# Side-chain swaps in a nanobody designed against an acyl carrier protein

The target is an acyl carrier protein from an unclassified Roseateles: MTETSSTLREILAEAMGINTSGFGAHTLLLGVVPELDSMSVMEVVMALEQRFEIDLADDELDASVFVSFGSLERYLLRRLQMGNKAALA

The starting binder is a 122-residue nanobody: QVQLVETGGGLVQAGGSLRLSCAASGNSISNYTIGWYRQAPGKQRELVAAIDSGGNTRYADSVQGRFTISRDNAKNAVYLQMNSLTPEDTAVYFCNALYLPLGGNPIFKRYWGQGTQVTVSS

Here is the predicted structure of the unmutated complex.
């Protein structure tokens, strides 16, 4: 959880070009942080795929995922748990 | 509903150039952000270049200065000019359209093309 949160902050910082060290579960993102636009969202999605080794190519991302840092983190954790369960089968 | 078709791939010598086209149908992509991605065998897909609805562009460091993305909304198409190609540019190239509307809850709509092969020989 903590390591996932740190990696997510790095991804957001690189995509948006800002300091994200203070981002927490209630930090609002899309519609509030002006640097989070369609270009940075595209970079965030790619970086999630690369850093966490997940495939989102066919996934229809819900816009609610990007409402806050907490919502994005919960989405990511859910996807990582799904990958682990698939590997055990 | 948007369908994307990539064309322009092929075999080219190192140092050469290619121009990829991403033609869209079904709906206008004028309000979409368009990305070109590539995937080499055994590697993860990577974003190469992107262009937003306002014409702003971004490039991966590995292609900066060599590749140019552009859009022609009248033709409902996006292009990737690739210059000074090296064998490391060999990959299947895909275009992707992302719709992120202003205001309200954003709704992500993502569409992918089938890809076009680019092979750069030394």
């Amino acid at each position: 959880m903590t390591e996932t949160s740190s990696t997510l902050r790095e991804i957001l910082a690189e995509a948006m070009g800002i300091n994200t060290s203070g981002f927490g579960a209630h930090t609002l993102l899309l519609g509030v942080v002006p640097e989070l636009d369609s270009m940075s969202v595209m970079e965030v999605v790619m970086a999630l795929e690369q850093r966490f080794e997940i495939d989102l190519a066919d996934d229809e991302l819900d816009a609610s995922v990007f409402v806050s840092f907490g919502s994005l983190e919960r989405y990511l954790l859910r996807r990582l748990q799904m990958g682990n369960k698939a590997a055990l089968a | 509903q948007v369908q994307l078709v990539e064309t322009g791939g092929g075999l080219v010598q190192a140092g050469g150039s290619l121009r990829l086209s991403c033609a869209a149908s079904g709906n206008s992509i004028s309000n979409y952000t368009i990305g070109w991605y590539r995937q080499a065998p055994g590697k993860q897909r990577e974003l190469v270049a992107a262009i937003d609805s306002g014409g702003n562009t971004r490039y991966a460091d590995s292609v900066q200065g060599r590749f140019t993305i552009s859009r022609d909304n009248a033709k409902n198409a996006v292009y990737l000019q690739m210059n000074s190609l090296t064998p490391e540019d060999t990959a299947v190239y895909f275009c992707n359209a992302l719709y992120l509307p202003l205001g309200g809850n954003p709704i992500f709509k993502r569409y992918w093309g089938q890809g076009t092969q680019v092979t750069v020989s030394s």

The site centres on the target's helical stretch from S38 to Q50, rich in methionine and valine, flanked by L30 and an acidic segment leading to F66. The binder meets the helix with CDR1, CDR2 and framework residues, while CDR3 reaches both flanks. Positions are numbered sequentially along each chain, without an antibody scheme.

All structures and binding outcomes here are computed predictions, not measurements. Each design is built from, and compared with, the best so far, called the reference.

## 1. Positions 58 and 100

The first design swaps R to Y at position 58 in CDR2 and L to H at position 100 in CDR3. R58 forms a salt bridge with target E43, and L100 rests on target L30 and S38. What the pair does to predicted binding is weaken it. No reliable pose emerges; losing either the charge or the aliphatic packing could be responsible.

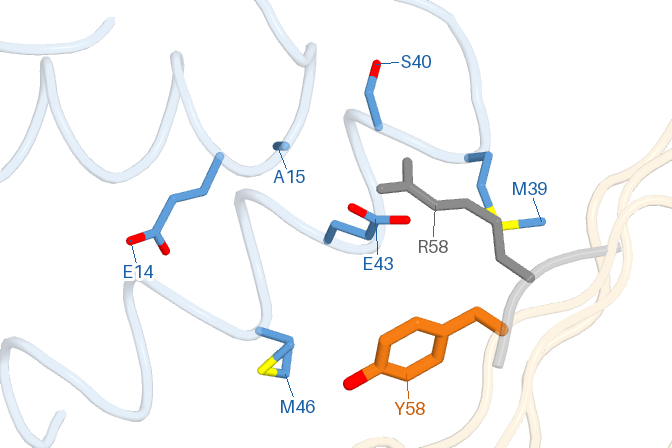
R to Y at position 58 near target A15, M39 and E43, with the old side chain gray, the new one orange and target residues blue. Only one of the repeated predictions is pictured each time, with dashes for its possible hydrogen bonds; a bond that most other predictions lack is treated as absent in the text.

## 2. Positions 108 and 110

CDR3 takes F to Y at position 108 and R to S at position 110. F108 lies against target V41, L61, A63 and F66, while R110 hydrogen-bonds to the target's L56 backbone. Introduced into the binder, these swaps give a predicted affinity that is roughly conserved. Y108 keeps most of the packing, suggesting that either ring fits. S110 makes no lasting contact, perhaps offset by a new salt bridge from binder R45 to target D55. The reference stays.

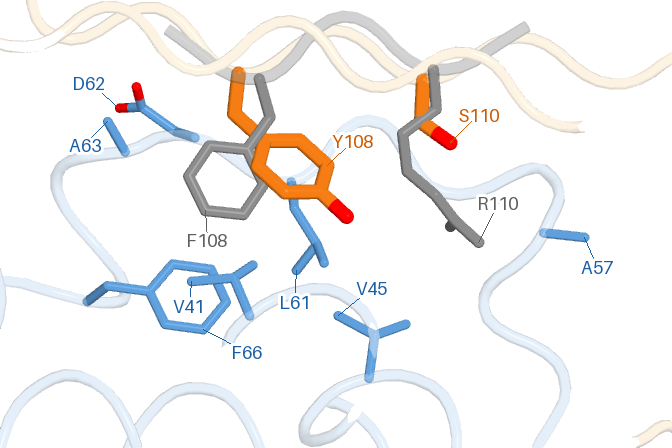
F to Y at position 108 and R to S at position 110, with target V41, L61, A63 and F66.

## 3. Positions 100 and 102

The CDR3 swaps are L to I at position 100, which touches target L30 and S38, and L to A at position 102, which has no stable contact. Due to these swaps, the modelled interaction is reinforced, and both enter the reference. I100 adds packing on target V41 and a backbone hydrogen bond to S38, while A102 stays free. Isoleucine's branching may seat the loop better, though neither swap is tested alone.

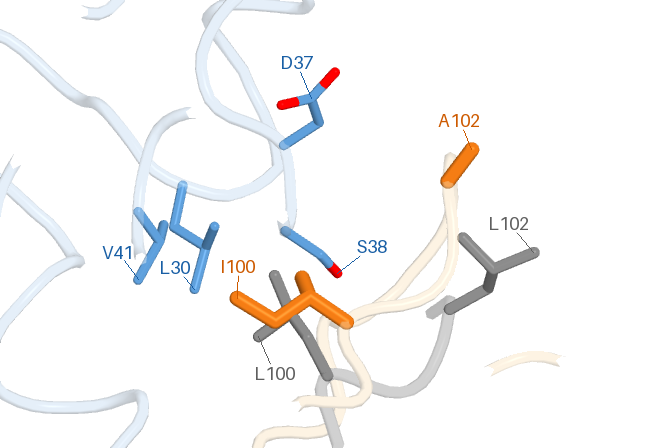
L to I at position 100 and L to A at position 102, with target L30, S38 and V41.

## 4. Positions 50, 98, 108 and 110

This design combines A to T at position 50, L to F at 98, F to I at 108 and R to K at 110. The old residues meet the target at M39, at V41 and M42, around F66, and at the L56 backbone, respectively. Together the swaps greatly weaken predicted binding. The pose is unresolved; crowding against the helix and loss of the ring at 108 are both plausible causes.

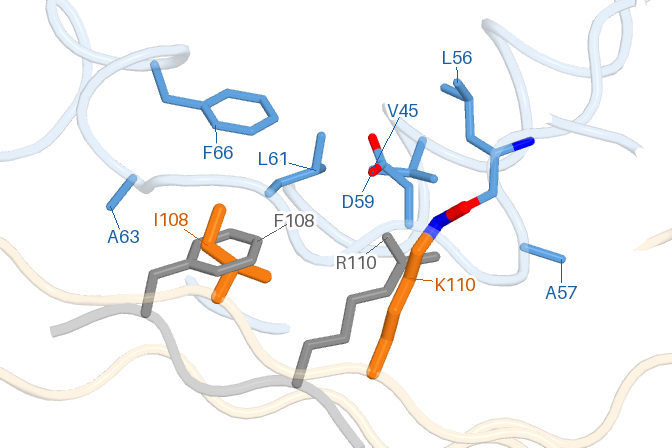
F to I at position 108 and R to K at position 110, with target L56, L61, A63 and F66.

## 5. Positions 108 and 110

Here the swaps are F to K at position 108, in the target's L61 and F66 patch, and R to K at position 110, bonded to its L56 backbone. They give a computed affinity that is compromised. The binder shifts, K108 only grazes target D59, and K110 has no stable partner. Since design 2 tolerates losing R110, the missing ring is the likelier cause.

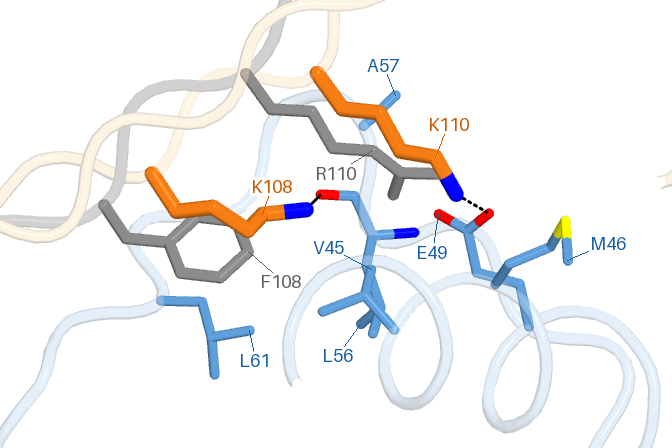
Lysine swaps at positions 108 and 110 near target V45, L56 and L61, with the old binder laid onto the new pose.

## 6. Positions 33, 58, 98 and 108

The swaps are T to N at position 33 in CDR1, R to K at 58, L to Q at 98 and F to Y at 108. T33 and L98 share target S38 and M42, R58 pairs with E43, and F108 covers F66. Due to this set, the predicted interaction is severely undermined. No dependable pose remains. Y108 is tolerated in design 2, so suspicion falls on the others, including a polar glutamine facing a hydrophobic surface.

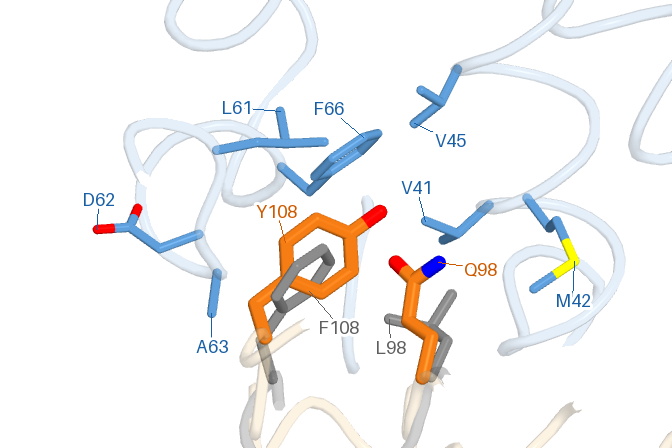
F to Y at position 108 and L to Q at position 98 near target V41, M42 and F66, with the variant laid onto the earlier pose.

## 7. Positions 35 and 108

G to K at position 35 in CDR1 accompanies F to L at position 108. G35 brushes target M42, and F108 spans the patch from V41 to F66. The effect on modelled binding is to weaken it sharply. The binder cannot be placed reliably. Lysine may find no room beside M42, and leucine may cover less than the ring does.

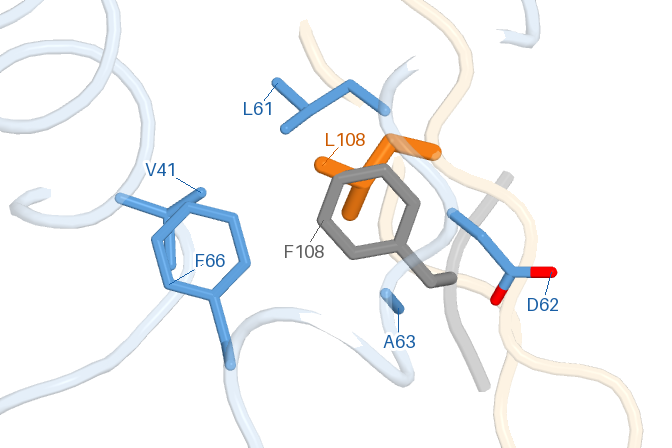
F to L at position 108, with target V41, L61, A63 and F66.

## 8. Positions 58 and 98

This design swaps R to N at position 58, the partner of target M39 and E43, and L to I at position 98, which sits on target S38, V41 and M42. The expected affinity is badly compromised, with no trustworthy pose. Asparagine cannot form a salt bridge, and isoleucine may fit the helix less well than leucine.

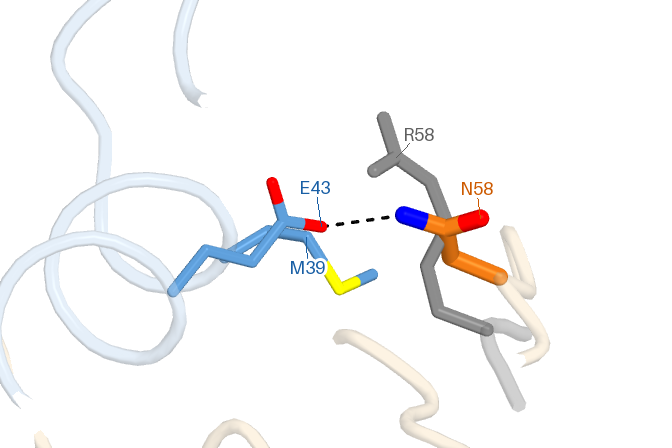
R to N at position 58, with target M39 and E43.

## 9. Positions 35 and 58

G to R at position 35, beside target M42, comes with R to K at position 58, opposite target E43. These swaps strongly undermine the computed interaction, leaving the pose uncertain. K58 keeps the charge, so bulk at 35 or a need for arginine's shape at 58 may explain the loss.

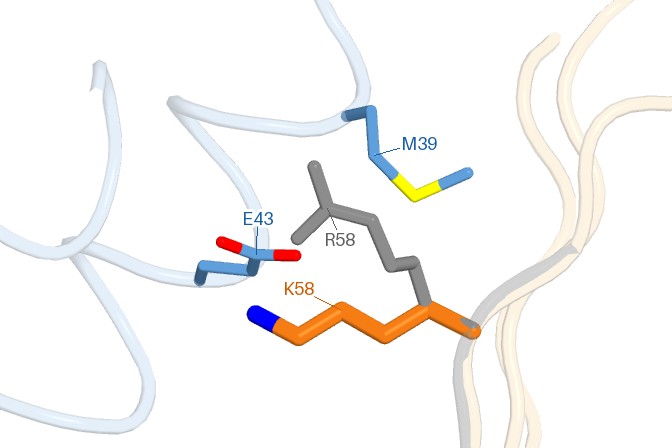
R to K at position 58 near target M39 and E43, with the variant laid onto the earlier pose.

## 10. Positions 52, 100, 108 and 110

The swaps are D to I at position 52, I to L at 100, F to K at 108 and R to W at 110. The old residues touch target M39, L30 and V41, the F66 patch, and L56, respectively. What they do to predicted binding is weaken it drastically. No credible pose results. The design undoes a swap from design 3 and repeats the lysine at 108 from design 5, but no single cause is separable.

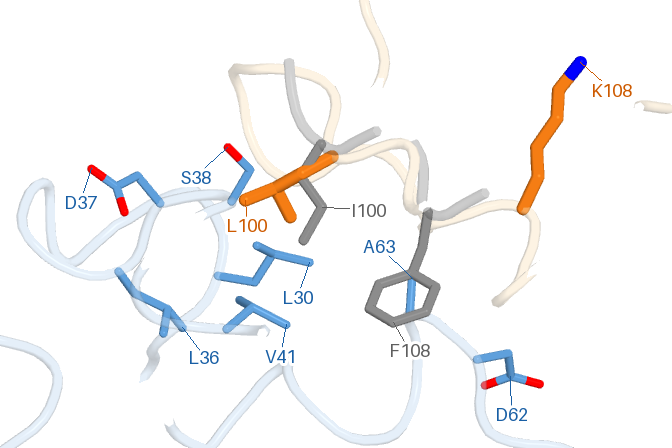
I to L at position 100 and F to K at position 108, with target L30, S38, V41 and A63.

## 11. Positions 35, 50, 98 and 110

Here G to F at position 35 joins A to N at 50, L to R at 98 and R to E at 110. The first three old residues face the target helix at M39 or M42, and R110 binds the target's L56 backbone. The resulting affinity is predicted to be heavily compromised. Without a settled pose, one can only infer that bulk and charge suit the methionines poorly, and that the acidic segment may repel E110.

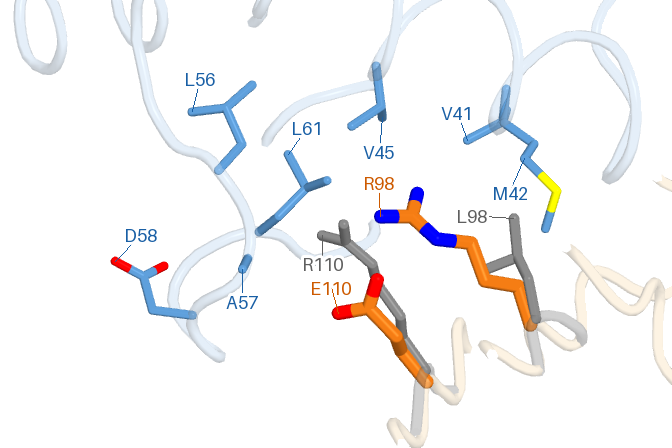
L to R at position 98 and R to E at position 110 near target V41, M42 and D58, with the variant laid onto the earlier pose.

## 12. Positions 34, 96, 106 and 107

This design carries I to E at position 34, N to H at 96, P to K at 106 and I to K at 107. I34 and N96 skim target M42, P106 rests on target L30, and I107 has no regular partner. Due to these swaps, the modelled interaction is reinforced, and this becomes the reference. K107 forms a salt bridge with target D62, K106 lies lightly nearby, and H96 packs on M42, which E34 only brushes. Added positive charge plausibly complements the acidic segment.

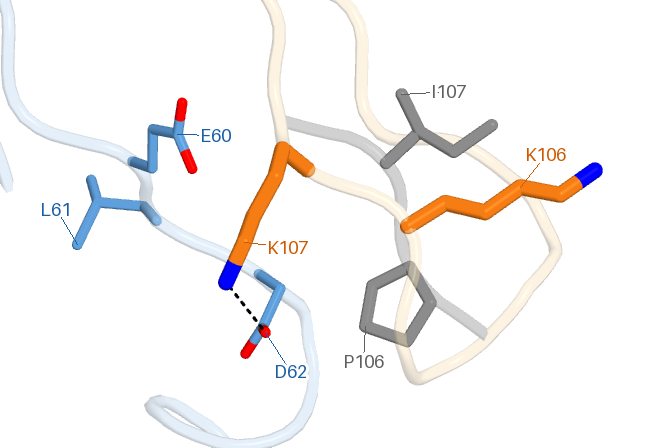
P to K at position 106 and I to K at position 107 near target E60, L61 and D62, with the old binder laid onto the new pose.

## 13. Positions 106 and 110

The swaps are K to T at position 106, lightly touching target L61 to A63, and R to H at position 110, which now packs on target V45 and pairs with E49. They weaken predicted binding substantially. H110 bonds to the target backbone at L56 and A57, and T106 remains peripheral. Losing the salt bridge and two positive charges near an acidic surface may outweigh those bonds.

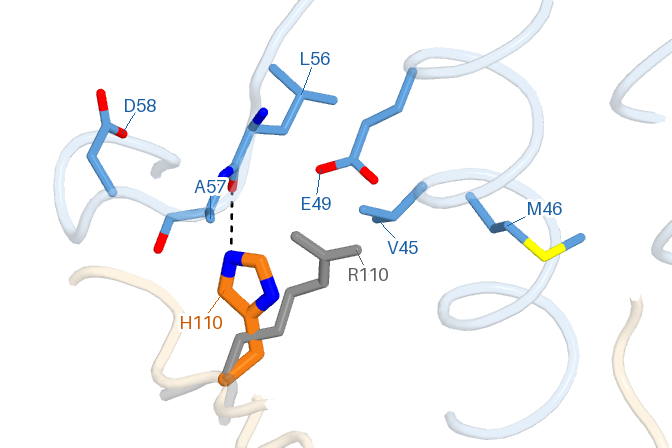
R to H at position 110, with target V45, E49, L56 and A57.

## 14. Positions 33 and 56

T to Y at position 33 is paired with N to Q at position 56 in CDR2. T33 hydrogen-bonds to target S38 and packs on M39 and M42, while N56 grazes M39. The computed affinity is severely compromised, and no pose is convincing. Tyrosine is probably too large for this close approach, though Q56 may contribute.

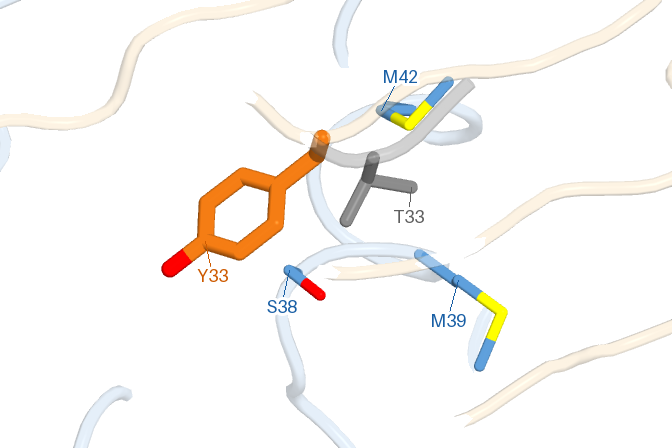
T to Y at position 33, with target S38, M39 and M42.

## 15. Positions 34 and 96

E to I at position 34 and H to N at position 96 restore two starting residues; E34 brushes target M42 and H96 packs on it. The predicted interaction is reinforced, and the reference is updated. Both restored residues touch M42 only lightly, but binder L47 regains target M42 and M46. Isoleucine may better suit a position that normally points into the nanobody core. Only the two lysines now separate this design from design 3, so that pair accounts for the net gain.

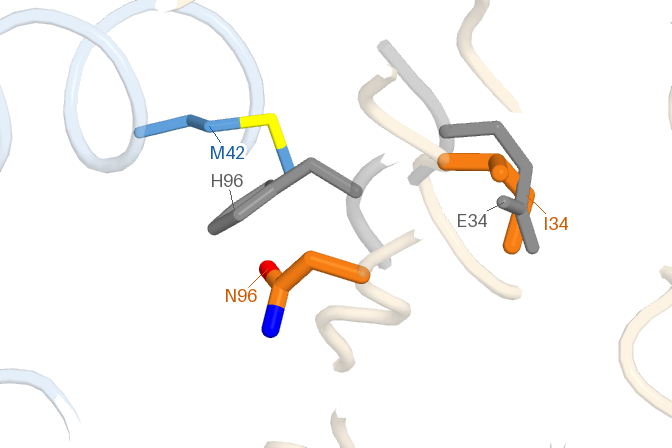
H to N at position 96 and E to I at position 34, with target M42.

## 16. Positions 101 and 106

The swaps are P to S at position 101, which lacks a stable contact, and K to P at position 106, whose backbone bonds to that of target A63. What they do to modelled binding is strengthen it, and both are kept. S101 and P106 graze target L30. Binder I100 gains target D37, F66 and a backbone bond to S38, although K107 loses a salt bridge with target E60. Moving the proline may reshape CDR3 around I100.

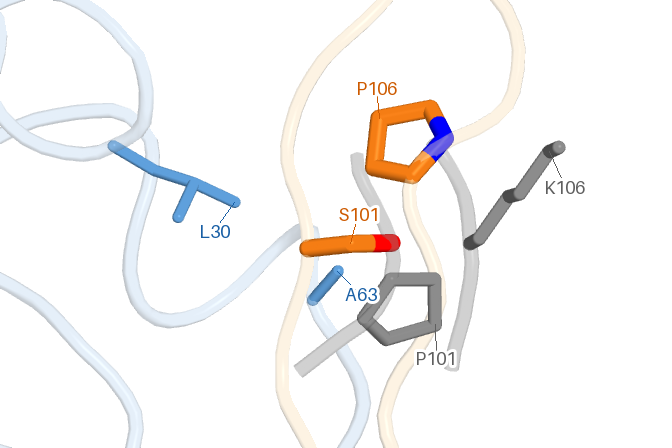
K to P at position 106 and P to S at position 101 near target L30 and A63, with the old binder laid onto the new pose.

## 17. Positions 56, 96, 99 and 108

This design has N to D at positions 56 and 96, Y to W at 99 and F to P at 108. The first three old residues lightly touch target M39, M42 and S38, respectively; F108 covers L61 to A63 and F66. The swaps give a predicted affinity that is greatly compromised, without a reliable pose. Losing the ring and adding acids against an acidic target are both likely costs.

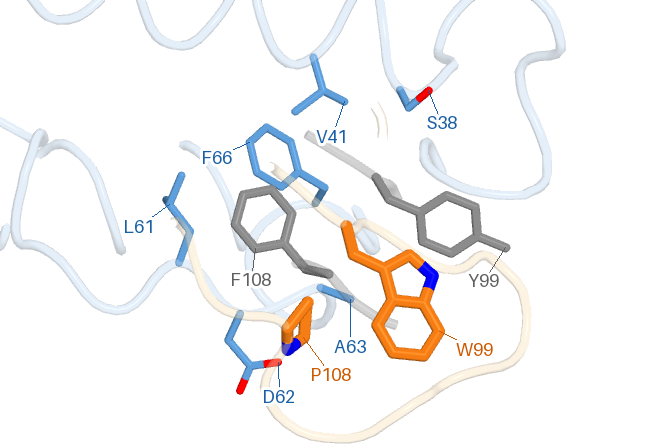
F to P at position 108 and Y to W at position 99, with target S38, V41, L61 and F66.

## What the target asks of a binder

The best design is design 16, predicted to bind far better than the start, with a confidently modelled interface: QVQLVETGGGLVQAGGSLRLSCAASGNSISNYTIGWYRQAPGKQRELVAAIDSGGNTRYADSVQGRFTISRDNAKNAVYLQMNSLTPEDTAVYFCNALYISAGGNPKFKRYWGQGTQVTVSS

It retains L to I at position 100, P to S at 101, L to A at 102 and I to K at 107.

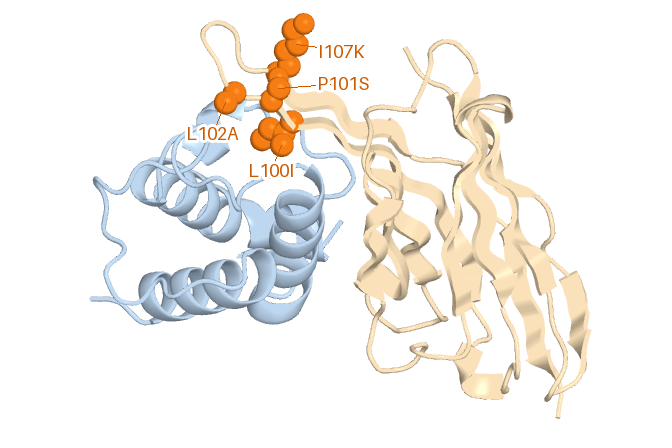
The final complex, target pale blue and binder pale orange, with side chains that differ from the start as orange spheres.

The predictions favor hydrophobic cover for the target's M39, V41, M42 and M46, supplied by binder Y37, L47 and L98, with small residues at 33, 35 and 50. In CDR3 they favor isoleucine at 100, between target L30, S38 and F66, and an aromatic ring at 108 against L61, A63 and F66.

Around this core they favor positive charge: binder R58 for target E43, R45 for E49 and D55, and R110 along the backbone of the acidic segment, although serine is tolerated there in design 2. K107 belongs to the improved designs but has no firm contact in the final model.

The predictions disfavor bulky or charged residues against the helix methionines, replacing R58 or L98, and non-aromatic residues at 108. Because every design changes several positions, these preferences rest on recurring patterns rather than isolated swaps.